Mutating an antibody Fv against a YozE SAM-like fold

The starting design is an antibody Fv modelled against a YozE SAM-like fold from Sphingomonadaceae. Its VL CDR-L1 and CDR-L2 rest on an acidic target helix, while CDR-L2 and VH CDR-H3 meet an arginine in the adjoining loop. All structures and binding outcomes here are predictions, with no affinity measurements behind them.

Target: MMANVADQSTAVDEAFGTWLVKQDGRGGLIGNLATALKADRTFPRAADPEGVRKFMGDRRAGGDDWEALEDAELEWRCY

Starting design: VH: QVQLVQSGAEVKKPGASVKVSCKAFGYTFTDYLIHWVRQAPGQGLEWVGWIDPENGDTNYAQKFQGRVTMTRDTSISTAYMELSRLRSDDTAVYYCARSTADNFMLDIWGQGTMVTVSS VL: DIQMTQSPSSVSASVGDRVTIACRASESVGYNLNWYQQRPGKAPQLLIYAVSFVESGVPSRFSGSGSGTDFTLTINSLQPEDFATYYCQQSKSGRLTFGGGTKLEIK

Modelled complex:
């Protein structure tokens, strides 16, 4: 993993929730999830992946959203 | 308490139509899709389609296109399924069930309505 | 439409046994896979959603796994009330299909 700014546990400066809602223009499952989360005023934009998983679980998110979240976390961690 | 209550059993002749109702209680009717699922005696579950009560949009299984019409009346929190040109193999229990538009898990089911088609 | 194949169509087991039920989709459904239990004479009840999430009130002996095209429902330590028919269901693209069902009978 190339980590030019942060250590292994904090490779990115941007919180996962904040990064995720910015993906609303990319299309696909991640784009659809991002669009839905961006529209939800209660979404915890400062959350790490566990916080986003809890939010989605509390709302009983569907299978496409869980697939999108798994892929999004991988992208966010790896740049 | 969240529940779906369906109309009573129907006996029909081939060629007739049947209209089954599904009344929602204990939740905001327009927040959830209403699905219809049927089960012929001794057989498995077969999805018929859904209606979005908020706007009336529908999605029907290909097998039922042209014979099924789903409607709703939001003032009484009730969904309807009408199946036309009935055949003996339409004999089944017809269930309504709800889901959200974001996921399609059927978390609340009606008690079922037996429709018998016989000559 | 996406075809869902369940196996076995029936299984006999004893109280206390571990049972697995398989469900296969004709094309990937991702995580859009749910499981239902239907006791004789009753409406189906949601058991597991999104492959592995157990519905509120469902005993912990039930679990789901898999992804894509191949999915498994597992019941650990069968109880008398678990003798029922089980259905998988996919919902990719908002169009639902059910597996043919697996009848679980007491041996």
């Amino acid at each position: 993993m190339m980590a030019n700014v942060a250590d292994q546990s904090t490779a990115v400066d941007e919180a996962f929730g904040t990064w995720l809602v910015k993906q609303d223009g990319r299309g696909g499952l991640i784009g659809n999830l991002a669009t839905a989360l961006k529209a939800d005023r209660t979404f915890p934009r400062a959350a790490d992946p566990e916080g986003v998983r809890k939010f989605m679980g509390d709302r009983r998110a569907g299978g496409d959203d869980w697939e999108a979240l798994e892929d999004a976390e991988l992208e966010w961690r790896c740049y | 308490q969240v529940q779906l209550v369906q109309s009573g059993a129907e006996v029909k002749k081939p060629g007739a139509s049947v209209k089954v109702s599904c009344k929602a209680f204990g939740y905001t009717f327009t927040d959830y899709l209403i699905h219809w699922v049927r089960q012929a005696p001794g057989q498995g579950l077969e999805w018929v389609g859904w209606i979005d009560p908020e706007n009336g949009d529908t999605n029907y299984a290909q097998k039922f296109q042209g014979r099924v019409t789903m409607t709703r009346d939001t003032s009484i929190s009730t969904a309807y399924m009408e199946l036309s040109r009935l055949r003996s193999d339409d004999t089944a229990v017809y269930y309504c069930a709800r889901s959200t538009a974001d996921n399609f898990m059927l978390d609340i089911w009606g008690q079922g309505t037996m429709v018998t088609v016989s000559s | 439409d996406i075809q869902m194949t369940q196996s076995p169509s029936s299984v006999s087991a004893s109280v206390g046994d571990r049972v697995t039920i398989a469900c296969r989709a004709s094309e990937s459904v991702g995580y859009n896979l749910n499981w239902y239990q239907q006791r004789p004479g009753k409406a189906p009840q949601l058991l597991i959603y999104a492959v592995s999430f157990v519905e509120s009130g469902v005993p912990s002996r039930f679990s789901g796994s898999g992804s894509g095209t191949d999915f498994t429902l597992t019941i650990n330590s069968l109880q008398p009330e678990d003798f029922a028919t089980y259905y998988c269901q996919q919902s990719k693209s908002g169009r639902l299909t059910f597996g043919g069902g697996t009848k679980l009978e007491i041996k």

Numbering is sequential along each chain. VH D107 and VL E55 form salt bridges with target R60, which VH N103 and M105 also contact. VL Y31, N32 and F53 cover the target helix from G63 to E70. Each mutant is made from and compared with the reference, the best design so far.

1. VH N103 hydrogen-bonds to the backbone of target R60. What does N103P do? Result: It is predicted to be damaging, and no reliable pose emerges. Proline removes the side-chain amide and restricts the backbone, which may distort CDR-H3.

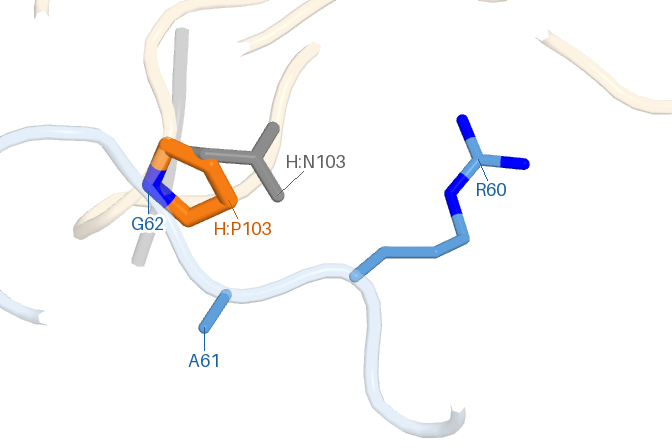
VH N103P near target R60, A61 and G62, with the old side chain gray, the new one orange and target residues blue. Only one of the repeated predictions is pictured each time, with dashes for its possible hydrogen bonds; a bond that most other predictions lack is treated as absent in the text.

2. VL Y31 lies against target G63 and E67 and hydrogen-bonds to E70. How does Y31D fare? Result: The mutation is predicted to be damaging, leaving the pose uncertain. Aspartate probably sacrifices the ring's packing while bringing negative charge toward the target's glutamates.

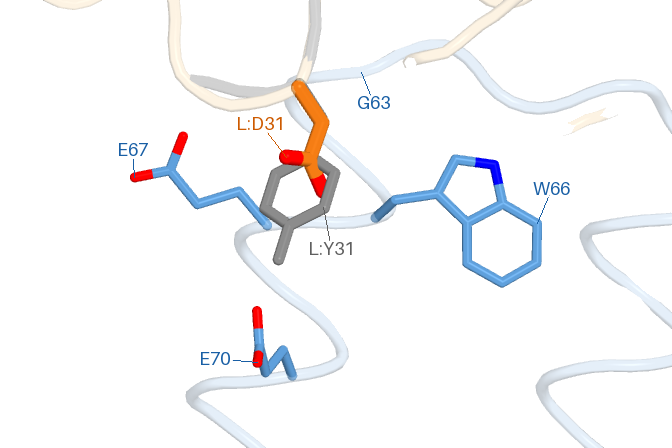
VL Y31D overlaid on the reference pose, with target G63, W66, E67 and E70.

3. VH N103 bonds to the target R60 backbone, and VL F53 rests on target W66. What follows from VH N103I with VL F53Y? Result: The pair is predicted to be damaging. Without a dependable pose, neither the lost amide nor the added hydroxyl can be singled out.

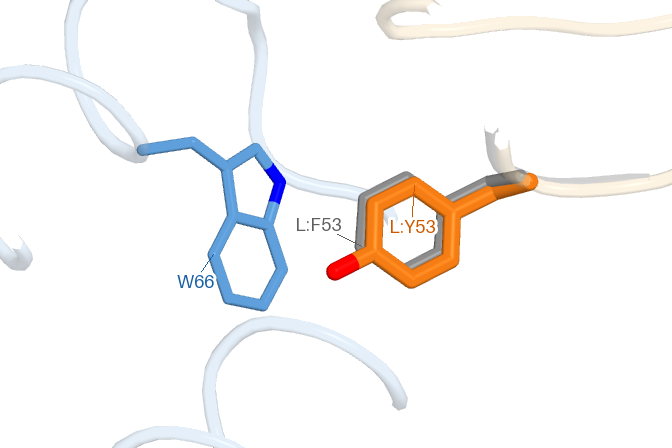
VL F53Y overlaid on the reference pose, with target W66.

4. VL G30 grazes target E67, while VL Y31 contacts target G63, E67 and E70. What about G30D with Y31F? Result: This mutant is predicted to be damaging and cannot be placed reliably. Charge repulsion or loss of the hydroxyl that bonds to target E70 could be responsible.

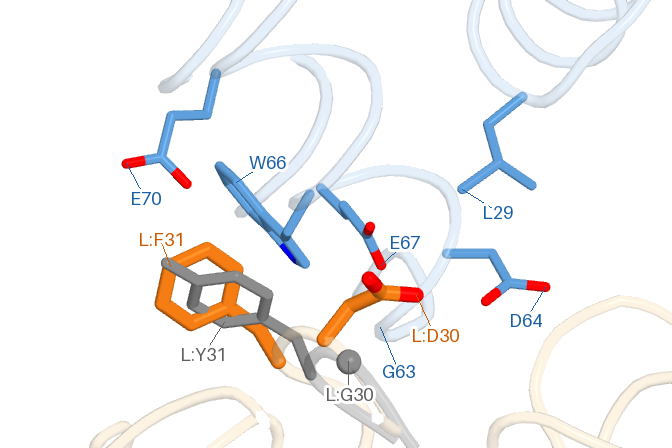
VL G30D and Y31F overlaid on the reference pose, near target G63, E67 and E70.

5. Suppose VL G30N, at the edge of target E67, accompanies VL F53V, at the target W66 contact. What happens? Result: The combination is predicted to be damaging, with no clear binding arrangement. Valine may cover the tryptophan poorly, although the asparagine could also contribute.

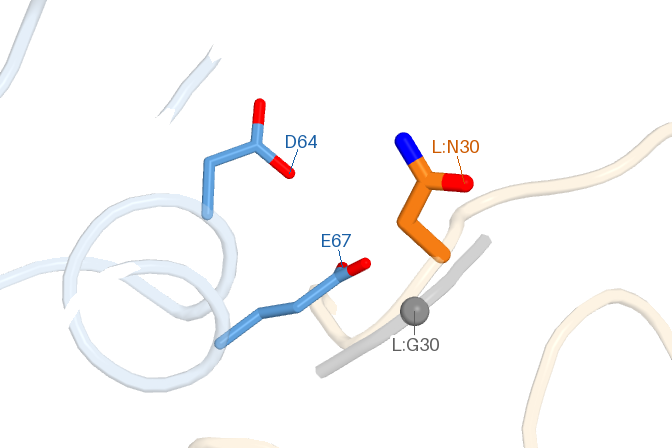
VL G30N with target D64 and E67.

6. VL G30 brushes target E67, and VL A50 brushes target G63 and W66. What do G30L and A50Y do? Result: Together they are predicted to be damaging. The pose is unresolved, but bulky replacements for such small residues might crowd the helix.

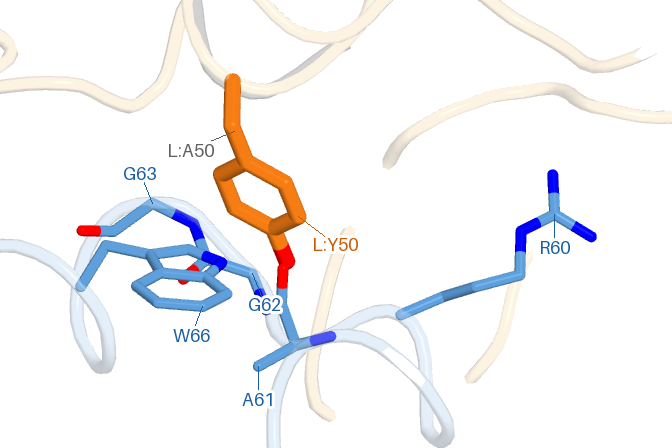
VL A50Y overlaid on the reference pose, near target R60, G63 and W66.

7. VL framework residue Y49 lightly touches target R60, and VL F53 lies on target W66. How does Y49D with F53R compare? Result: The pair is predicted to be tolerated, leaving the reference unchanged. VL D49 grazes target R60 and A61. VL R53 trades target W66 for G57 and R60, bringing like charges together. New packing of VH N103 against target A61 and G62 may offset that cost.

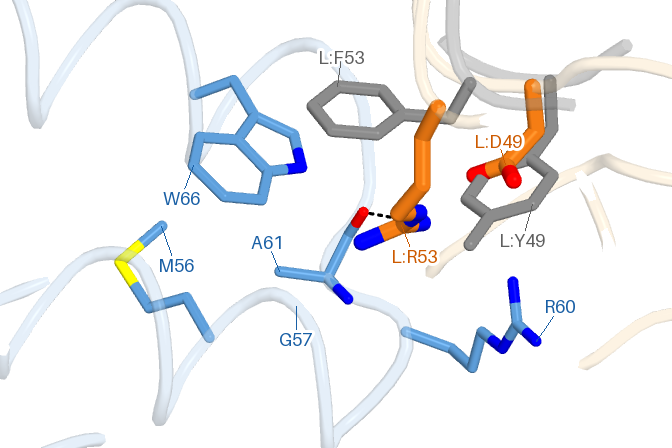
VL Y49D and F53R near target G57, R60, A61 and W66.

8. VL N32 sits against target G63 and hydrogen-bonds to the G63 and D64 backbone and the D64 side chain. What does N32M do? Result: It is predicted to be tolerated, and the starting design remains the reference. The pose shifts, setting VL M32 against target G63 and W66. VH N103 and D107 lose their bonds to target R60, and VL Y31 exchanges target G63 for R53. VH D102 gains packing with target G62 and a backbone hydrogen bond to G63, so gains plausibly balance losses.

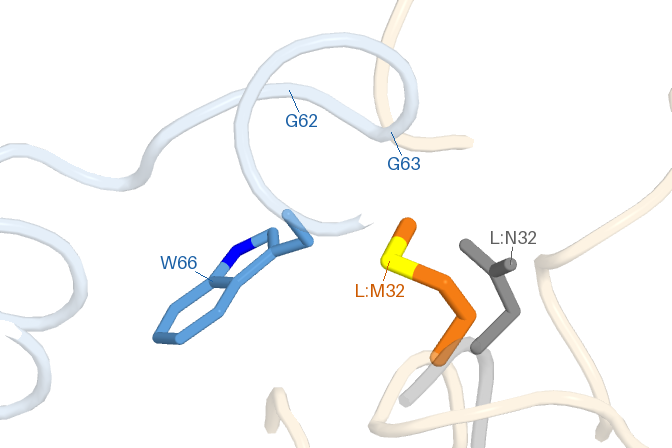
VL N32M with target G62, G63 and W66, the old binder overlaid on the new pose.

9. VL G30 scarcely reaches target E67, and VL L96 has no consistent target contact. What about G30R with L96V? Result: This mutant is predicted to be strongly advantageous and becomes the reference. VL R30 lies along target E67 and forms salt bridges with E67, E70 and D71, while VL V96 makes no steady contact. Elsewhere, VL K92 pairs with target E67 and VH N103 meets target G62, although VH M105 leaves target R60 and VH D102 approaches the like-charged target D65. Matching the helix's negative charge is the likeliest explanation, though neither mutation is tested alone.

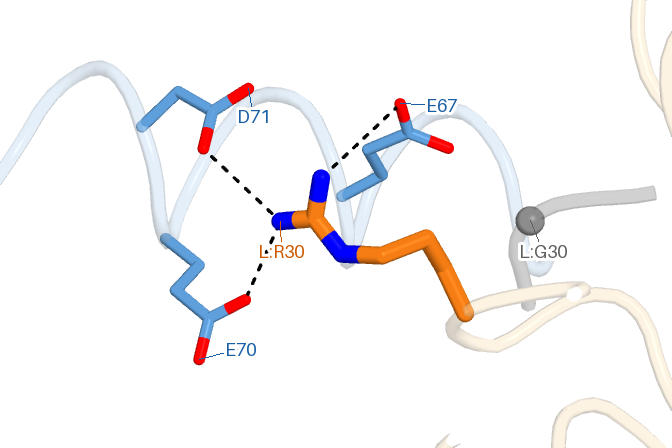
VL G30R with target E67, E70 and D71.

10. VL R30 pairs with target E67, E70 and D71. VL Y31 now covers target G63, W66, E67 and E70, still hydrogen-bonding to E70. How do R30K and Y31T fare? Result: They are predicted to be severely damaging, and no trustworthy pose remains. Lysine keeps the charge, so the cost may lie in losing arginine's broad bonding group, tyrosine's ring, or both.

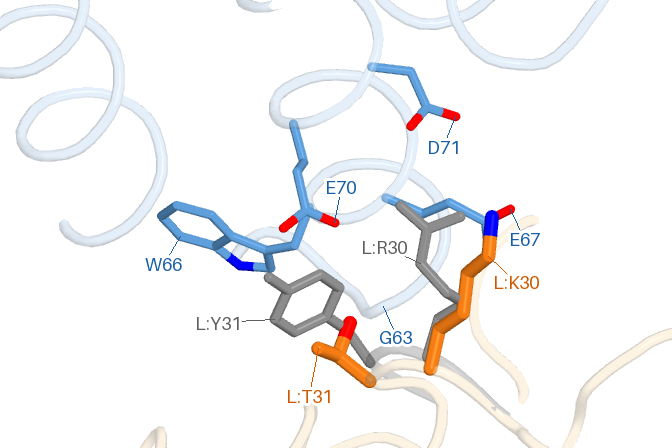
VL R30K and Y31T overlaid on the reference pose, near target W66, E67, E70 and D71.

11. VL Y31 spans the target helix and shares target W66 with VL F53. What follows from Y31L with F53Y? Result: A strongly damaging effect is predicted, with uncertain placement. Leucine probably cannot reproduce tyrosine's flat surface and hydrogen bond, but F53Y may also matter.

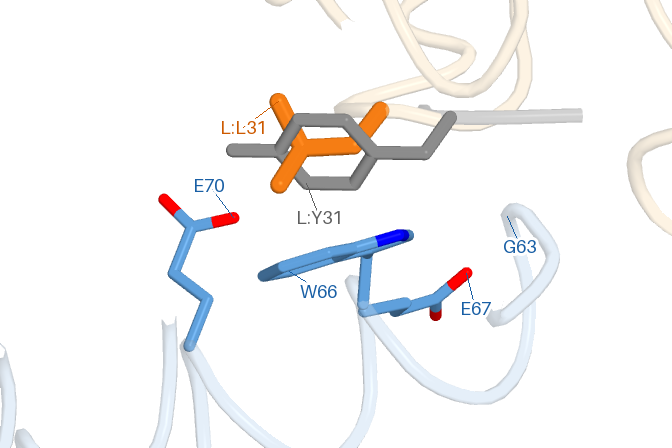
VL Y31L with target G63, W66, E67 and E70.

12. VH D102 sits near target D65, and VL K92 forms a salt bridge with target E67. What do VH D102R and VL K92V do? Result: They are predicted to be tolerated and are not carried forward. VH R102 pairs with target D65, touches target A36 and hydrogen-bonds to the backbone of target N32. VL V92 has no steady contact, so the lost salt bridge may cancel these gains.

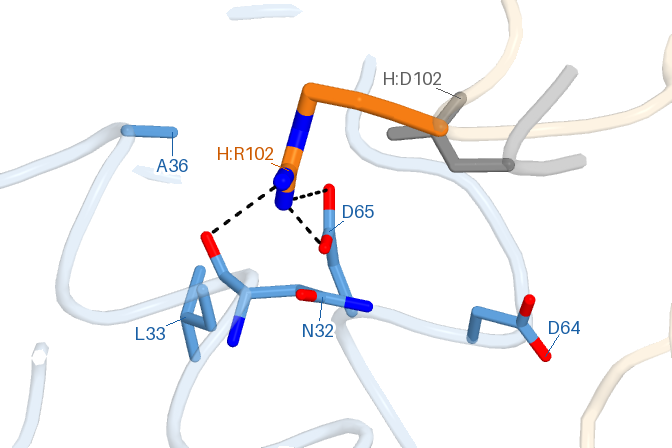
VH D102R near target N32, A36 and D65.

13. Neither VH A101 nor VH F104 consistently touches the target. What happens with A101S and F104D? Result: The pair is predicted to be advantageous and joins the reference. Neither new residue makes steady contact, but VH M105 again rests on target R60. The contacts explain little here, though an indirect effect on CDR-H3 shape is possible.

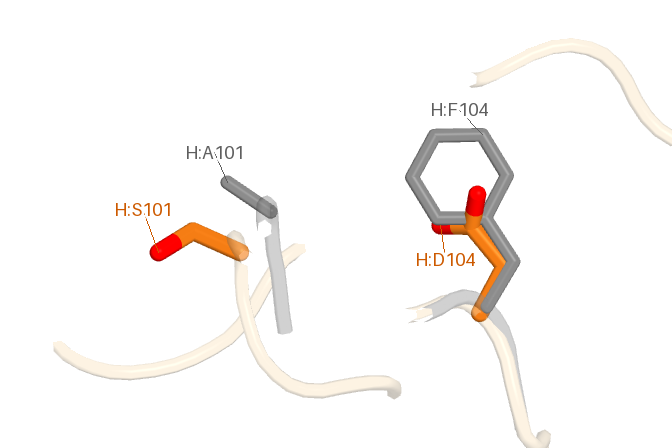
VH A101S and F104D, with no target residue close enough to draw.

14. VH M105 lies against target R60, while VL N32 touches target G63 and hydrogen-bonds to D64. How does VH M105Q with VL N32Y compare? Result: It is predicted to be highly damaging and yields no reliable pose. Tyrosine may fit poorly where flexible methionine was accommodated, though the VH mutation could share the blame.

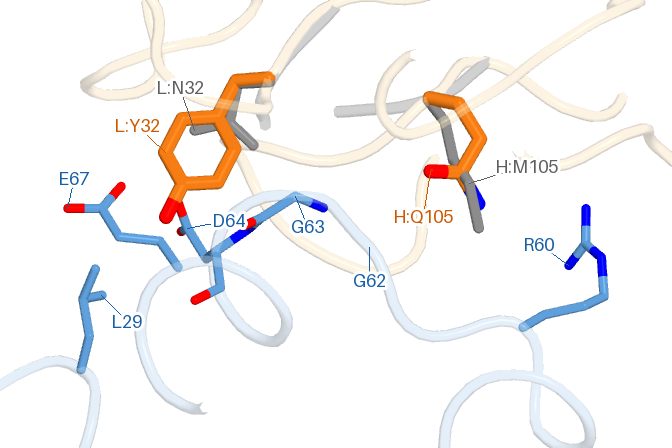
VL N32Y and VH M105Q overlaid on the reference pose, near target R60, G63 and D64.

15. VL Y31 and N32 both lie on the helix, hydrogen-bonding to target E70 and D64 respectively. What about Y31T with N32L? Result: These mutations are predicted to be severely damaging. The pose is uncertain, but removing both the ring and the amide probably weakens CDR-L1's hold.

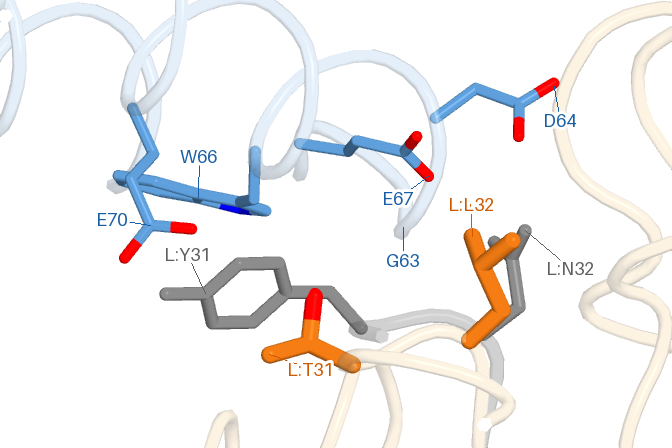
VL Y31T and N32L overlaid on the reference pose, near target G63, D64, W66 and E70.

16. VH N103 now rests against target G62. What does N103G do? Result: It is predicted to be advantageous and becomes the reference. VH G103 has no steady target contact, but VH D104 now hydrogen-bonds to the target G63 backbone. Glycine may let the loop adopt a more suitable shape, which would also fit the earlier cost of proline.

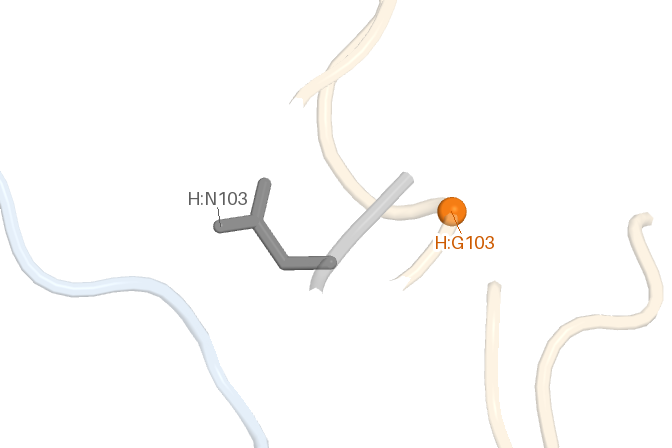
VH N103G, the old binder overlaid on the new pose, with no target residue close enough to draw.

The best design overall: VH: QVQLVQSGAEVKKPGASVKVSCKAFGYTFTDYLIHWVRQAPGQGLEWVGWIDPENGDTNYAQKFQGRVTMTRDTSISTAYMELSRLRSDDTAVYYCARSTSDGDMLDIWGQGTMVTVSS VL: DIQMTQSPSSVSASVGDRVTIACRASESVRYNLNWYQQRPGKAPQLLIYAVSFVESGVPSRFSGSGSGTDFTLTINSLQPEDFATYYCQQSKSGRVTFGGGTKLEIK

It carries VL G30R and L96V with VH A101S, N103G and F104D. Together these are predicted to be strongly advantageous over the start, and the modelled interface is moderately confident.

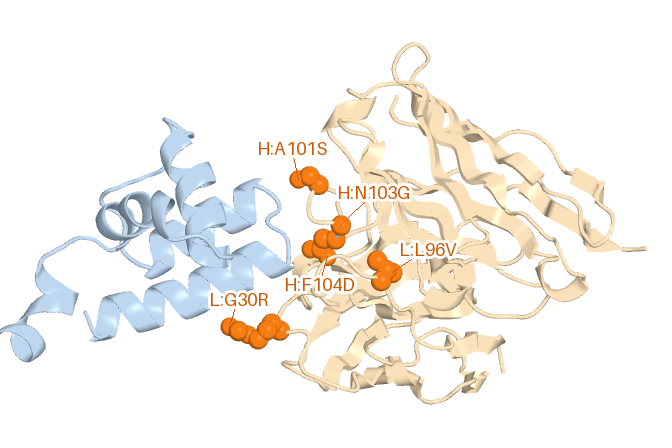
The final complex, with the target pale blue, the binder pale orange and side chains that differ from the start as orange spheres.

The predictions favor a binder that offers positive charge to the acidic helix and negative charge to the loop arginine. That means VL R30 facing target E67, E70 and D71, VL K92 beside target E67, and VH D107 and VL E55 paired with target R60. Aromatic rings supply the packing, with VL Y31 along the helix, VL F53 on target W66 and VL Y49 on target R60. The small amide of VL N32 suits target D64, although methionine is tolerated in the starting design with a shifted pose. In CDR-H3, the predictions favor glycine at VH 103, beside an aspartate that bonds to the target backbone.

They disfavor proline at VH 103 and aspartate at VL 31. Every mutant replacing VL Y31 is predicted to be damaging, as are those with tyrosine or leucine at VL 32, although all but Y31D carry another mutation that may share the cost.